Scientist: The target is a WXG100 family type VII secretion target from a Chloroflexota bacterium.

Target sequence: MPEEFSVDPESLLRASARFSLESVELDAALARLRESLSALGDVCGDDEQGHTFGAAYKPNVAKLDKAMANLVEGLGGIGDAFDVMATNYLGGDSASQVRSR

Starting minibinder: NSLEDVEEGAEELFEKARDRFEERKEETLDDLEGFPPDFKEFIEEWLDDVREEKIENFEEAYEELVDDQ

Structure prediction before any mutation:
């Protein structure tokens, strides 16, 4: 076996697809959690205990929503980074060429 | 109960996100076996950093929602 490393750009493309899919699947799962959080916020707030909960709850839901969106974006960003790595490897001699996109 | 449903859903989602990220990371590192070891180490550290930052941020925001007093 050769001692040299065998770089296969399709490994990078598979990693790109892998994390992009995880981003999409997580986003769908988070959509259900967002609906539950919204519904819970809608039913609170009519008595003193509910008022206190609602006053803290809505800003904290917004913070959680940003964290969830940031996680989805982070996974998609990993996929994008792997795609760029694969593209740079494939385009070493002809950097401006794109086969389909 | 709406609150119980939210708490169970969030906990399940957090555990699922961690477990699936680790599985995808391991699959990726296996696929990169032919790459230079320094590159594989960089990728592993980068993926670990993203997981710790993003999943920890998610967990902290959830805990603040539940424990906000």
């Amino acid at each position: 076996m050769p001692e040299e490393f065998s770089v296969d750009p399709e490994s990078l493309l598979r990693a790109s697809a892998r994390f992009s899919l995880e981003s999409v699947e997580l986003d769908a799962a988070l959509a259900r959690l967002r609906e539950s959080l919204s519904a819970l916020g809608d039913v609170c707030g009519d008595d003193e205990q509910g008022h206190t909960f609602g006053a803290a709850y809505k800003p904290n839901v917004a913070k959680l929503d940003k964290a969830m969106a940031n996680l989805v974006e982070g996974l998609g960003g990993i996929g994008d980074a792997f795609d760029v790595m694969a593209t740079n490897y494939l385009g070493g001699d002809s950097a401006s060429q794109v086969r389909s996109r | 109960n709406s609150l119980e449903d939210v708490e169970e859903g969030a906990e399940e989602l957090f555990e699922k996100a961690r477990d699936r990220f680790e599985e995808r990371k391991e699959e990726t590192l296996d696929d990169l076996e032919g790459f230079p070891p320094d590159f594989k180490e960089f990728i592993e550290e980068w993926l670990d950093d993203v997981r710790e930052e993003k999943i920890e941020n998610f967990e902290e925001a959830y805990e603040e929602l539940v424990d906000d007093q």

All structures and outcomes here are computed predictions, with no experimental check.

What happens with Glu27Trp, in the binder's first helix?

Colleague: The modelled interface deteriorates sharply. Glu27 lies against the target's Arg18 and forms a salt bridge with it, which a neutral tryptophan cannot do. Losing that charge pair may be the cause, but the variant cannot be placed reliably, so its contacts are unknown.

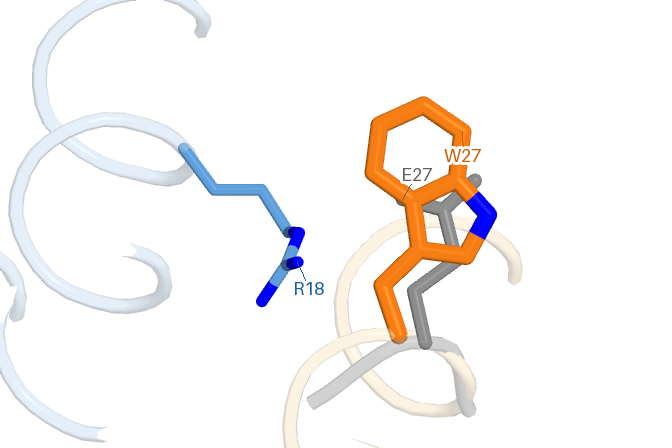
Glu27Trp laid onto the earlier design's pose, with the old side chain gray, the new one orange and the target's Arg18 blue. Here and below, any dashes link polar atoms that lie close in one sampled model; the description keeps to bonds found in a majority of the models.

Scientist: What about Val50Ala/Phe58Gln/Asp68His, along the second helix?

Colleague: The modelled interface deteriorates, leaving no dependable pose. In the starting design, Val50 touches the target's Ile78, Phe58 sits among its Leu30, Leu64, Met68 and Leu71, and Asp68 hydrogen-bonds to its Asn60. Polar glutamine seems a poor match for that hydrophobic patch, though any of the three changes could be responsible.

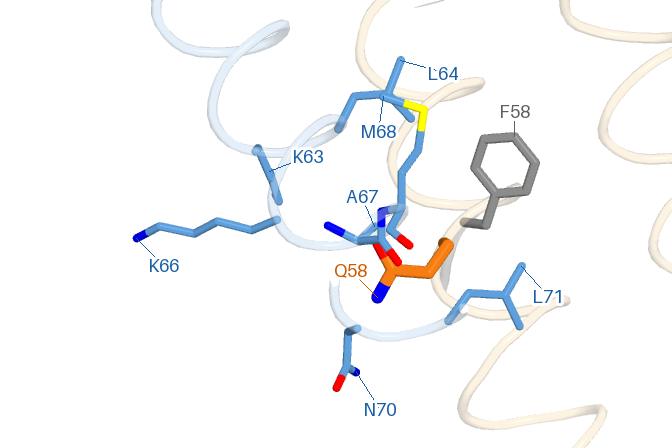
Phe58Gln laid onto the earlier design's pose, near target residues including Leu64, Met68 and Leu71.

Scientist: How does Asp31Tyr fare in the first helix?

Colleague: It makes the modelled interface deteriorate. Asp31 pairs with the target's Arg14 and Arg18 and has a backbone hydrogen bond with its Ser11. The variant's placement is uncertain, but tyrosine removes a negative charge that probably suits those arginines.

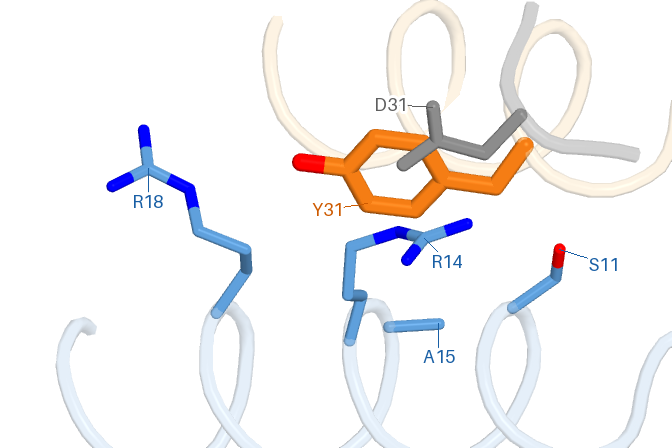
Asp31Tyr with the target's Ser11, Arg14, Ala15 and Arg18.

Scientist: And Leu13Arg/Arg24His/Asp31Phe, all in that helix?

Colleague: Here the modelled interface deteriorates severely, and no trustworthy pose emerges. Leu13 rests on the target's Leu26 and Leu30, an awkward setting for a charge. Arg24 contacts the target's Arg18 and Phe19 and forms a salt bridge with its Glu22. That bridge and those of Asp31 are presumably lost, but the trial cannot separate the costs.

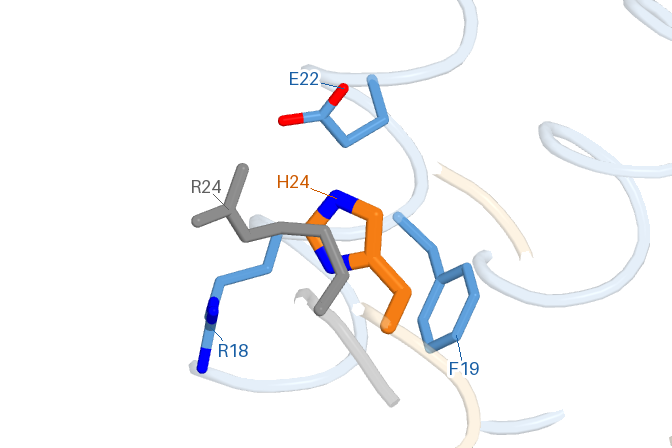
Arg24His with the target's Arg18, Phe19 and Glu22.

Scientist: What does Pro36Val do in the loop between the helices?

Colleague: The modelled interface deteriorates greatly. Pro36 lies against the target's Phe5. Valine is also hydrophobic, so proline's ring shape or its restraint on the backbone may be what matters, though there is no reliable pose to confirm this.

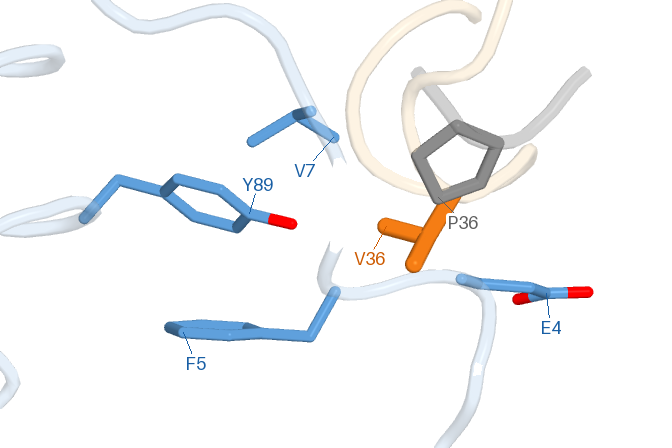
Pro36Val with the target's Glu4, Phe5, Val7 and Tyr89.

Scientist: Back in the first helix, what comes of Thr28Ile?

Colleague: A large deterioration of the modelled interface. Thr28 touches the target's Ala15 and Phe82 while hydrogen-bonding to its Arg18. Isoleucine has no hydroxyl and takes more room. Either could matter, but its own contacts cannot be predicted with confidence.

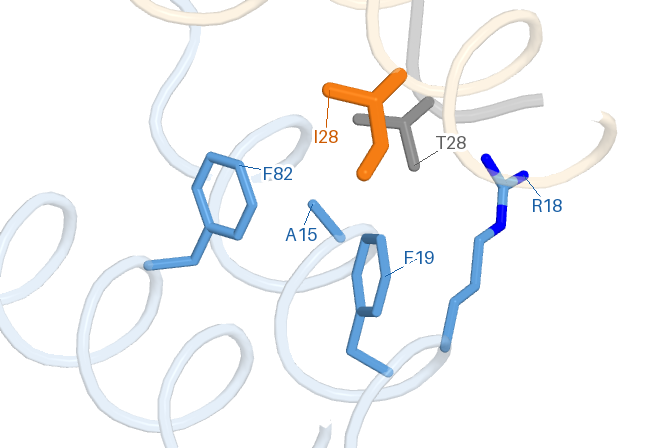
Thr28Ile with the target's Ala15, Arg18, Phe19 and Phe82.

Scientist: What about Phe35Trp, in the loop?

Colleague: The modelled interface improves, and this becomes the current lead. Tryptophan keeps phenylalanine's contacts with the target's Val7, Asp8 and Leu12 and reaches its Tyr89. The residue also gains hydrogen bonds to the target's Ser11 and Asp8 backbone, while binder Asp31 loses its bond with Ser11. A larger ring that can donate a hydrogen bond seems to suit this partly polar site.

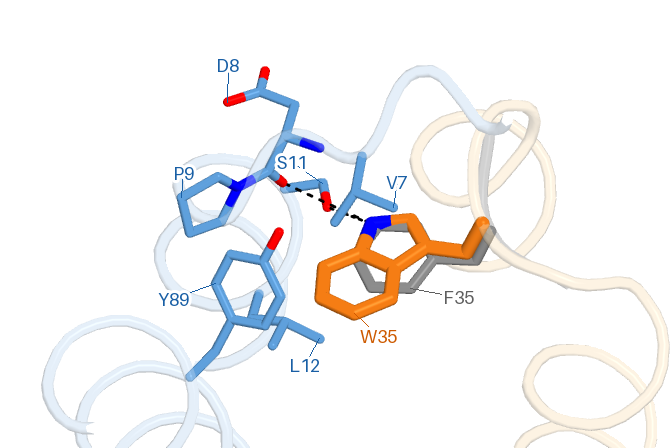
Phe35Trp with target residues including Val7, Asp8, Ser11, Leu12 and Tyr89.

Scientist: And Trp35Lys at the same position?

Colleague: Against the current lead, the modelled interface deteriorates steeply. Lysine retains only the contact with the target's Val7 and makes neither hydrogen bond. Nearby, binder Gly34 and Pro37 lose their holds on the target's Ser6 and Phe5, which suggests that an aromatic ring helps seat the whole loop. Trp35 stays.

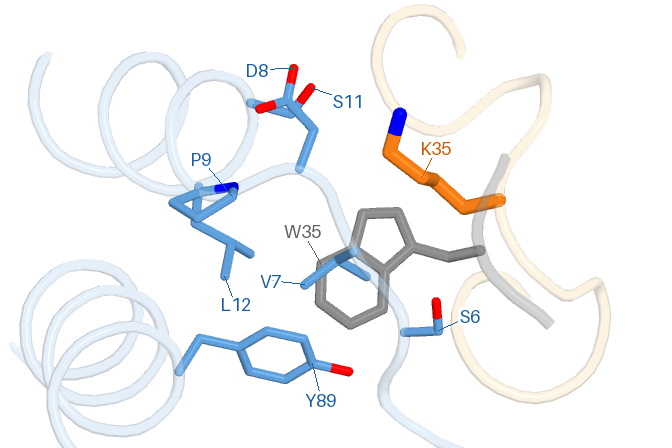
Trp35Lys with target residues including Ser6, Val7, Asp8, Ser11 and Leu12.

Scientist: Next door, what is the effect of Gly34Phe?

Colleague: The modelled interface is essentially unchanged, so glycine is kept. The hydrogen bond with the target's Ser6 survives, as it joins the two backbones, and phenylalanine adds packing against that serine. Losses elsewhere, including the bond from binder Trp35 to the target's Asp8, may offset the gain.

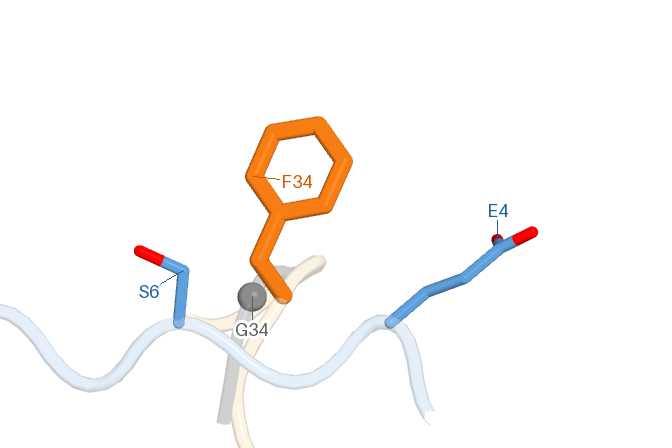
Gly34Phe with the target's Glu4 and Ser6.

Scientist: How does Asn57Pro turn out, within the second helix?

Colleague: The modelled interface improves greatly, and Pro57 joins Trp35 in the current lead. Direct contacts don't explain it: asparagine only grazes the target's Ala67, and proline has no consistent partner. Elsewhere, binder Leu3, Ala17 and Val50 gain contacts with the target's Phe53, Leu26 and Gly74, respectively, while binder Leu13 and Lys54 lose some packing. Proline often bends a helix, so it might adjust how the binder sits.

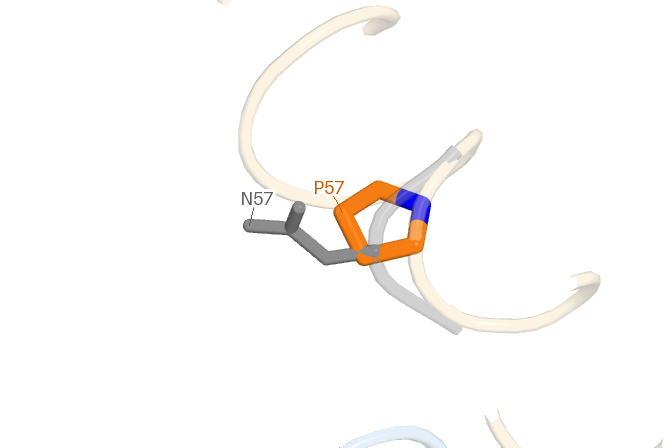
Asn57Pro, with no target residue close enough to be drawn.

Scientist: What about Pro37Leu, where that helix begins?

Colleague: With leucine there, the modelled interface deteriorates. Pro37 rests against the target's Phe5, whereas leucine finds no lasting contact, and binder Leu3 also leaves the target's Leu40. Proline is often comfortable at the start of a helix, and here it may both shape the turn and present a surface to Phe5.

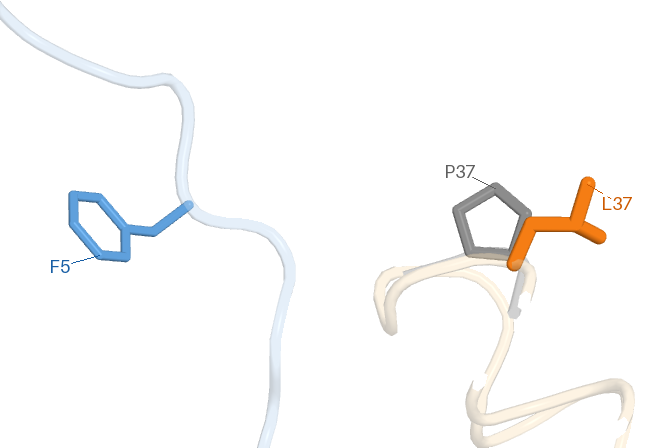
Pro37Leu with the target's Phe5.

Scientist: Further along the second helix, what does Trp46Phe give?

Colleague: The modelled interface deteriorates markedly. Trp46 spans the target's Ile78, Ala81, Phe82 and Met85, while phenylalanine reaches only Ile78 and Ala81. The smaller ring apparently cannot cover this hydrophobic stretch of helix, so tryptophan remains.

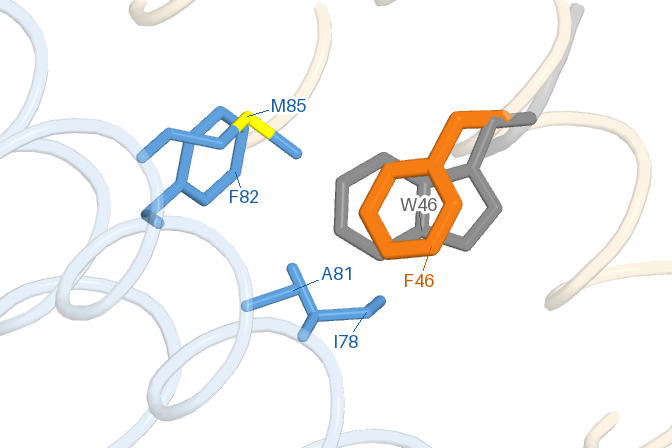
Trp46Phe with the target's Ile78, Ala81, Phe82 and Met85.

Scientist: And the combination Arg24Ser/Trp46Phe/Phe58Met?

Colleague: Again the modelled interface deteriorates heavily. Ser24 trades arginine's salt bridge with the target's Glu22 for a hydrogen bond. Met58 keeps the target's Met68 and Leu71 but loses its Leu64 and Ala67, and Phe46 again misses its Phe82 and Met85. Trp46Phe is damaging alone, so it could account for the result. None of these changes is kept from this trial.

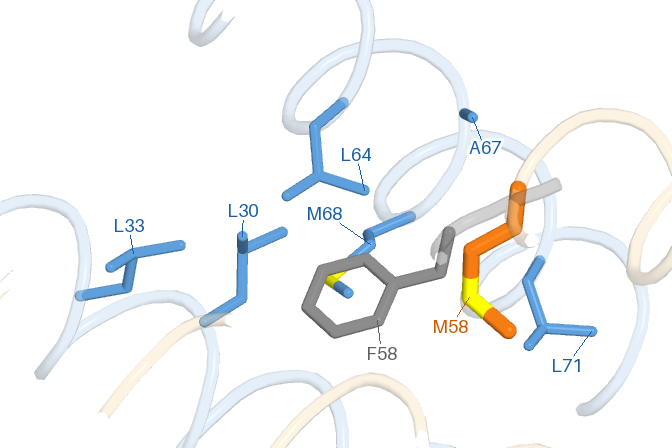
Phe58Met with the target's Leu30, Leu33, Leu64, Ala67, Met68 and Leu71.

Scientist: What happens with Asn1Pro/Arg24Ser/Phe58Met?

Colleague: The modelled interface improves, and all three changes enter the current lead. At the binder's tip, Pro1 touches the target's Ala39, where asparagine had no regular contact. Ser24 hydrogen-bonds to the target's Glu22, giving up a salt bridge but removing a positive charge close to the target's Arg18. Met58 lies against the target's Ala67, Met68 and Leu71, and binder Phe14 gains contacts with its Leu33 and Met68. No single change can take the credit, though the result supports Trp46Phe as the main problem in the previous trial.

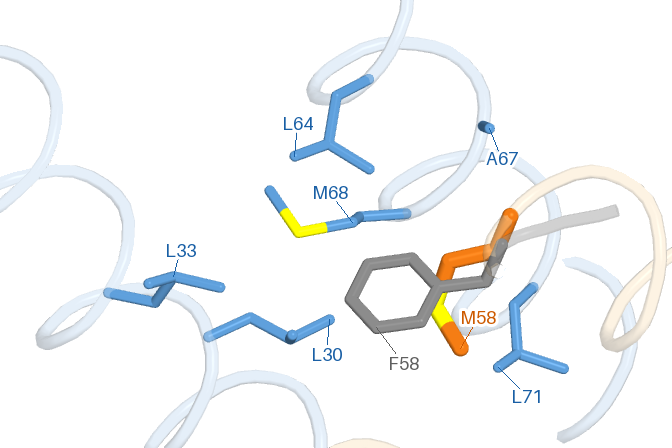
Phe58Met with target residues including Leu33, Ala67, Met68 and Leu71.

Scientist: From there, how does Ser24Asp compare?

Colleague: The modelled interface holds about level, and serine stays. Aspartate still touches the target's Arg18 and Phe19, but the hydrogen bond to its Glu22 gives way to two neighbouring negative charges. With both Arg18 and Glu22 close by, either charge at this binder position may meet a mix of attraction and repulsion.

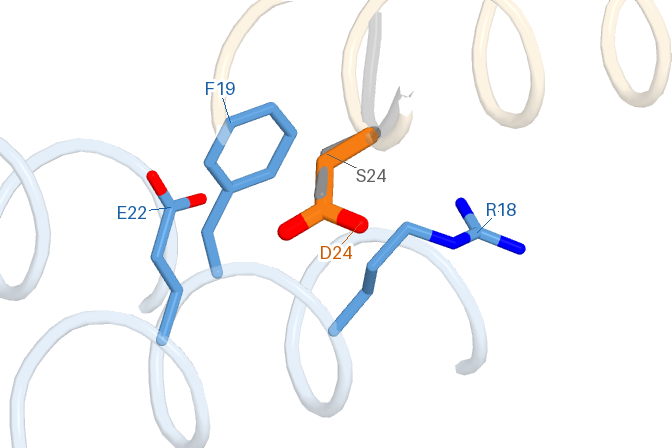
Ser24Asp with the target's Arg18, Phe19 and Glu22.

Scientist: What about Glu27Thr/Lys54Tyr/Gln69Met, spread over both helices and the tail?

Colleague: That set makes the modelled interface deteriorate. Thr27 still touches the target's Arg18 but loses the salt bridge. Tyr54 keeps lysine's contacts with the target's Asn70 and Leu71 and adds its Gly74. Met69 settles against the target's Tyr57, where glutamine only brushes that residue and Phe53. The missing charge pair is a plausible cause, consistent with Glu27Trp, but it is not isolated here.

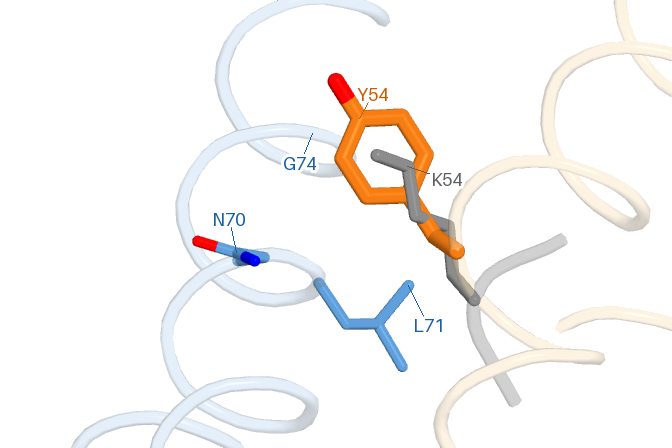
Lys54Tyr with the target's Asn70, Leu71 and Gly74.

Scientist: And Asp68Val, at the end of the second helix?

Colleague: There is no appreciable shift in the modelled interface, so aspartate is retained. Valine replaces a hydrogen bond to the target's Asn60 with packing against its Phe53, Ala56, Tyr57 and Asn60. The polar and hydrophobic options appear to be a roughly even trade.

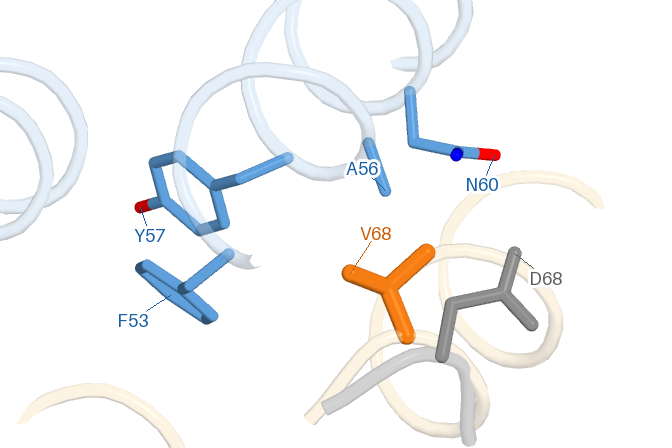
Asp68Val with the target's Phe53, Ala56, Tyr57 and Asn60.

Scientist: Which design comes out best overall?

Colleague: The one carrying Asn1Pro/Arg24Ser/Phe35Trp/Asn57Pro/Phe58Met. Its modelled interface improves greatly on the starting design's and is predicted with confidence.

Its sequence is: PSLEDVEEGAEELFEKARDRFEESKEETLDDLEGWPPDFKEFIEEWLDDVREEKIEPMEEAYEELVDDQ

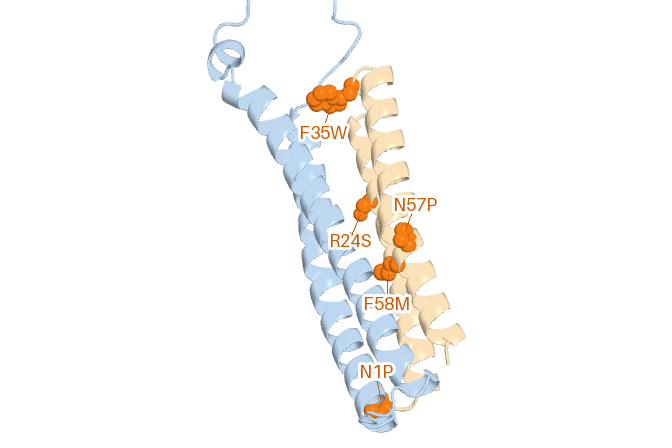
The whole final complex, with the target pale blue, the binder pale orange and the side chains that differ from the start as orange spheres.

Scientist: So what does this target want from a binder?

Colleague: The predictions favor two large aromatic anchors: binder Trp35, which combines packing and hydrogen bonds around the target's Val7, Asp8, Ser11 and Leu12, and binder Trp46, which covers its hydrophobic face from Ile78 to Met85. They also favor prolines at binder positions 36 and 37, against the target's Phe5. Along the binder's first helix, they prefer acidic side chains at 27 and 31, facing the target's Arg14 and Arg18 patch, and a small, hydrogen-bonding threonine at 28.

In the binder's second helix, proline at 57 helps for reasons that remain unclear, and position 58 seems suited to a hydrophobic side chain, methionine or phenylalanine, against the target's Met68 and Leu71. Binder positions 24, 34 and 68 look more forgiving. The predictions argue against removing the acids opposite the arginines, putting lysine at 35 or isoleucine at 28, shrinking Trp46, or replacing either proline at the turn.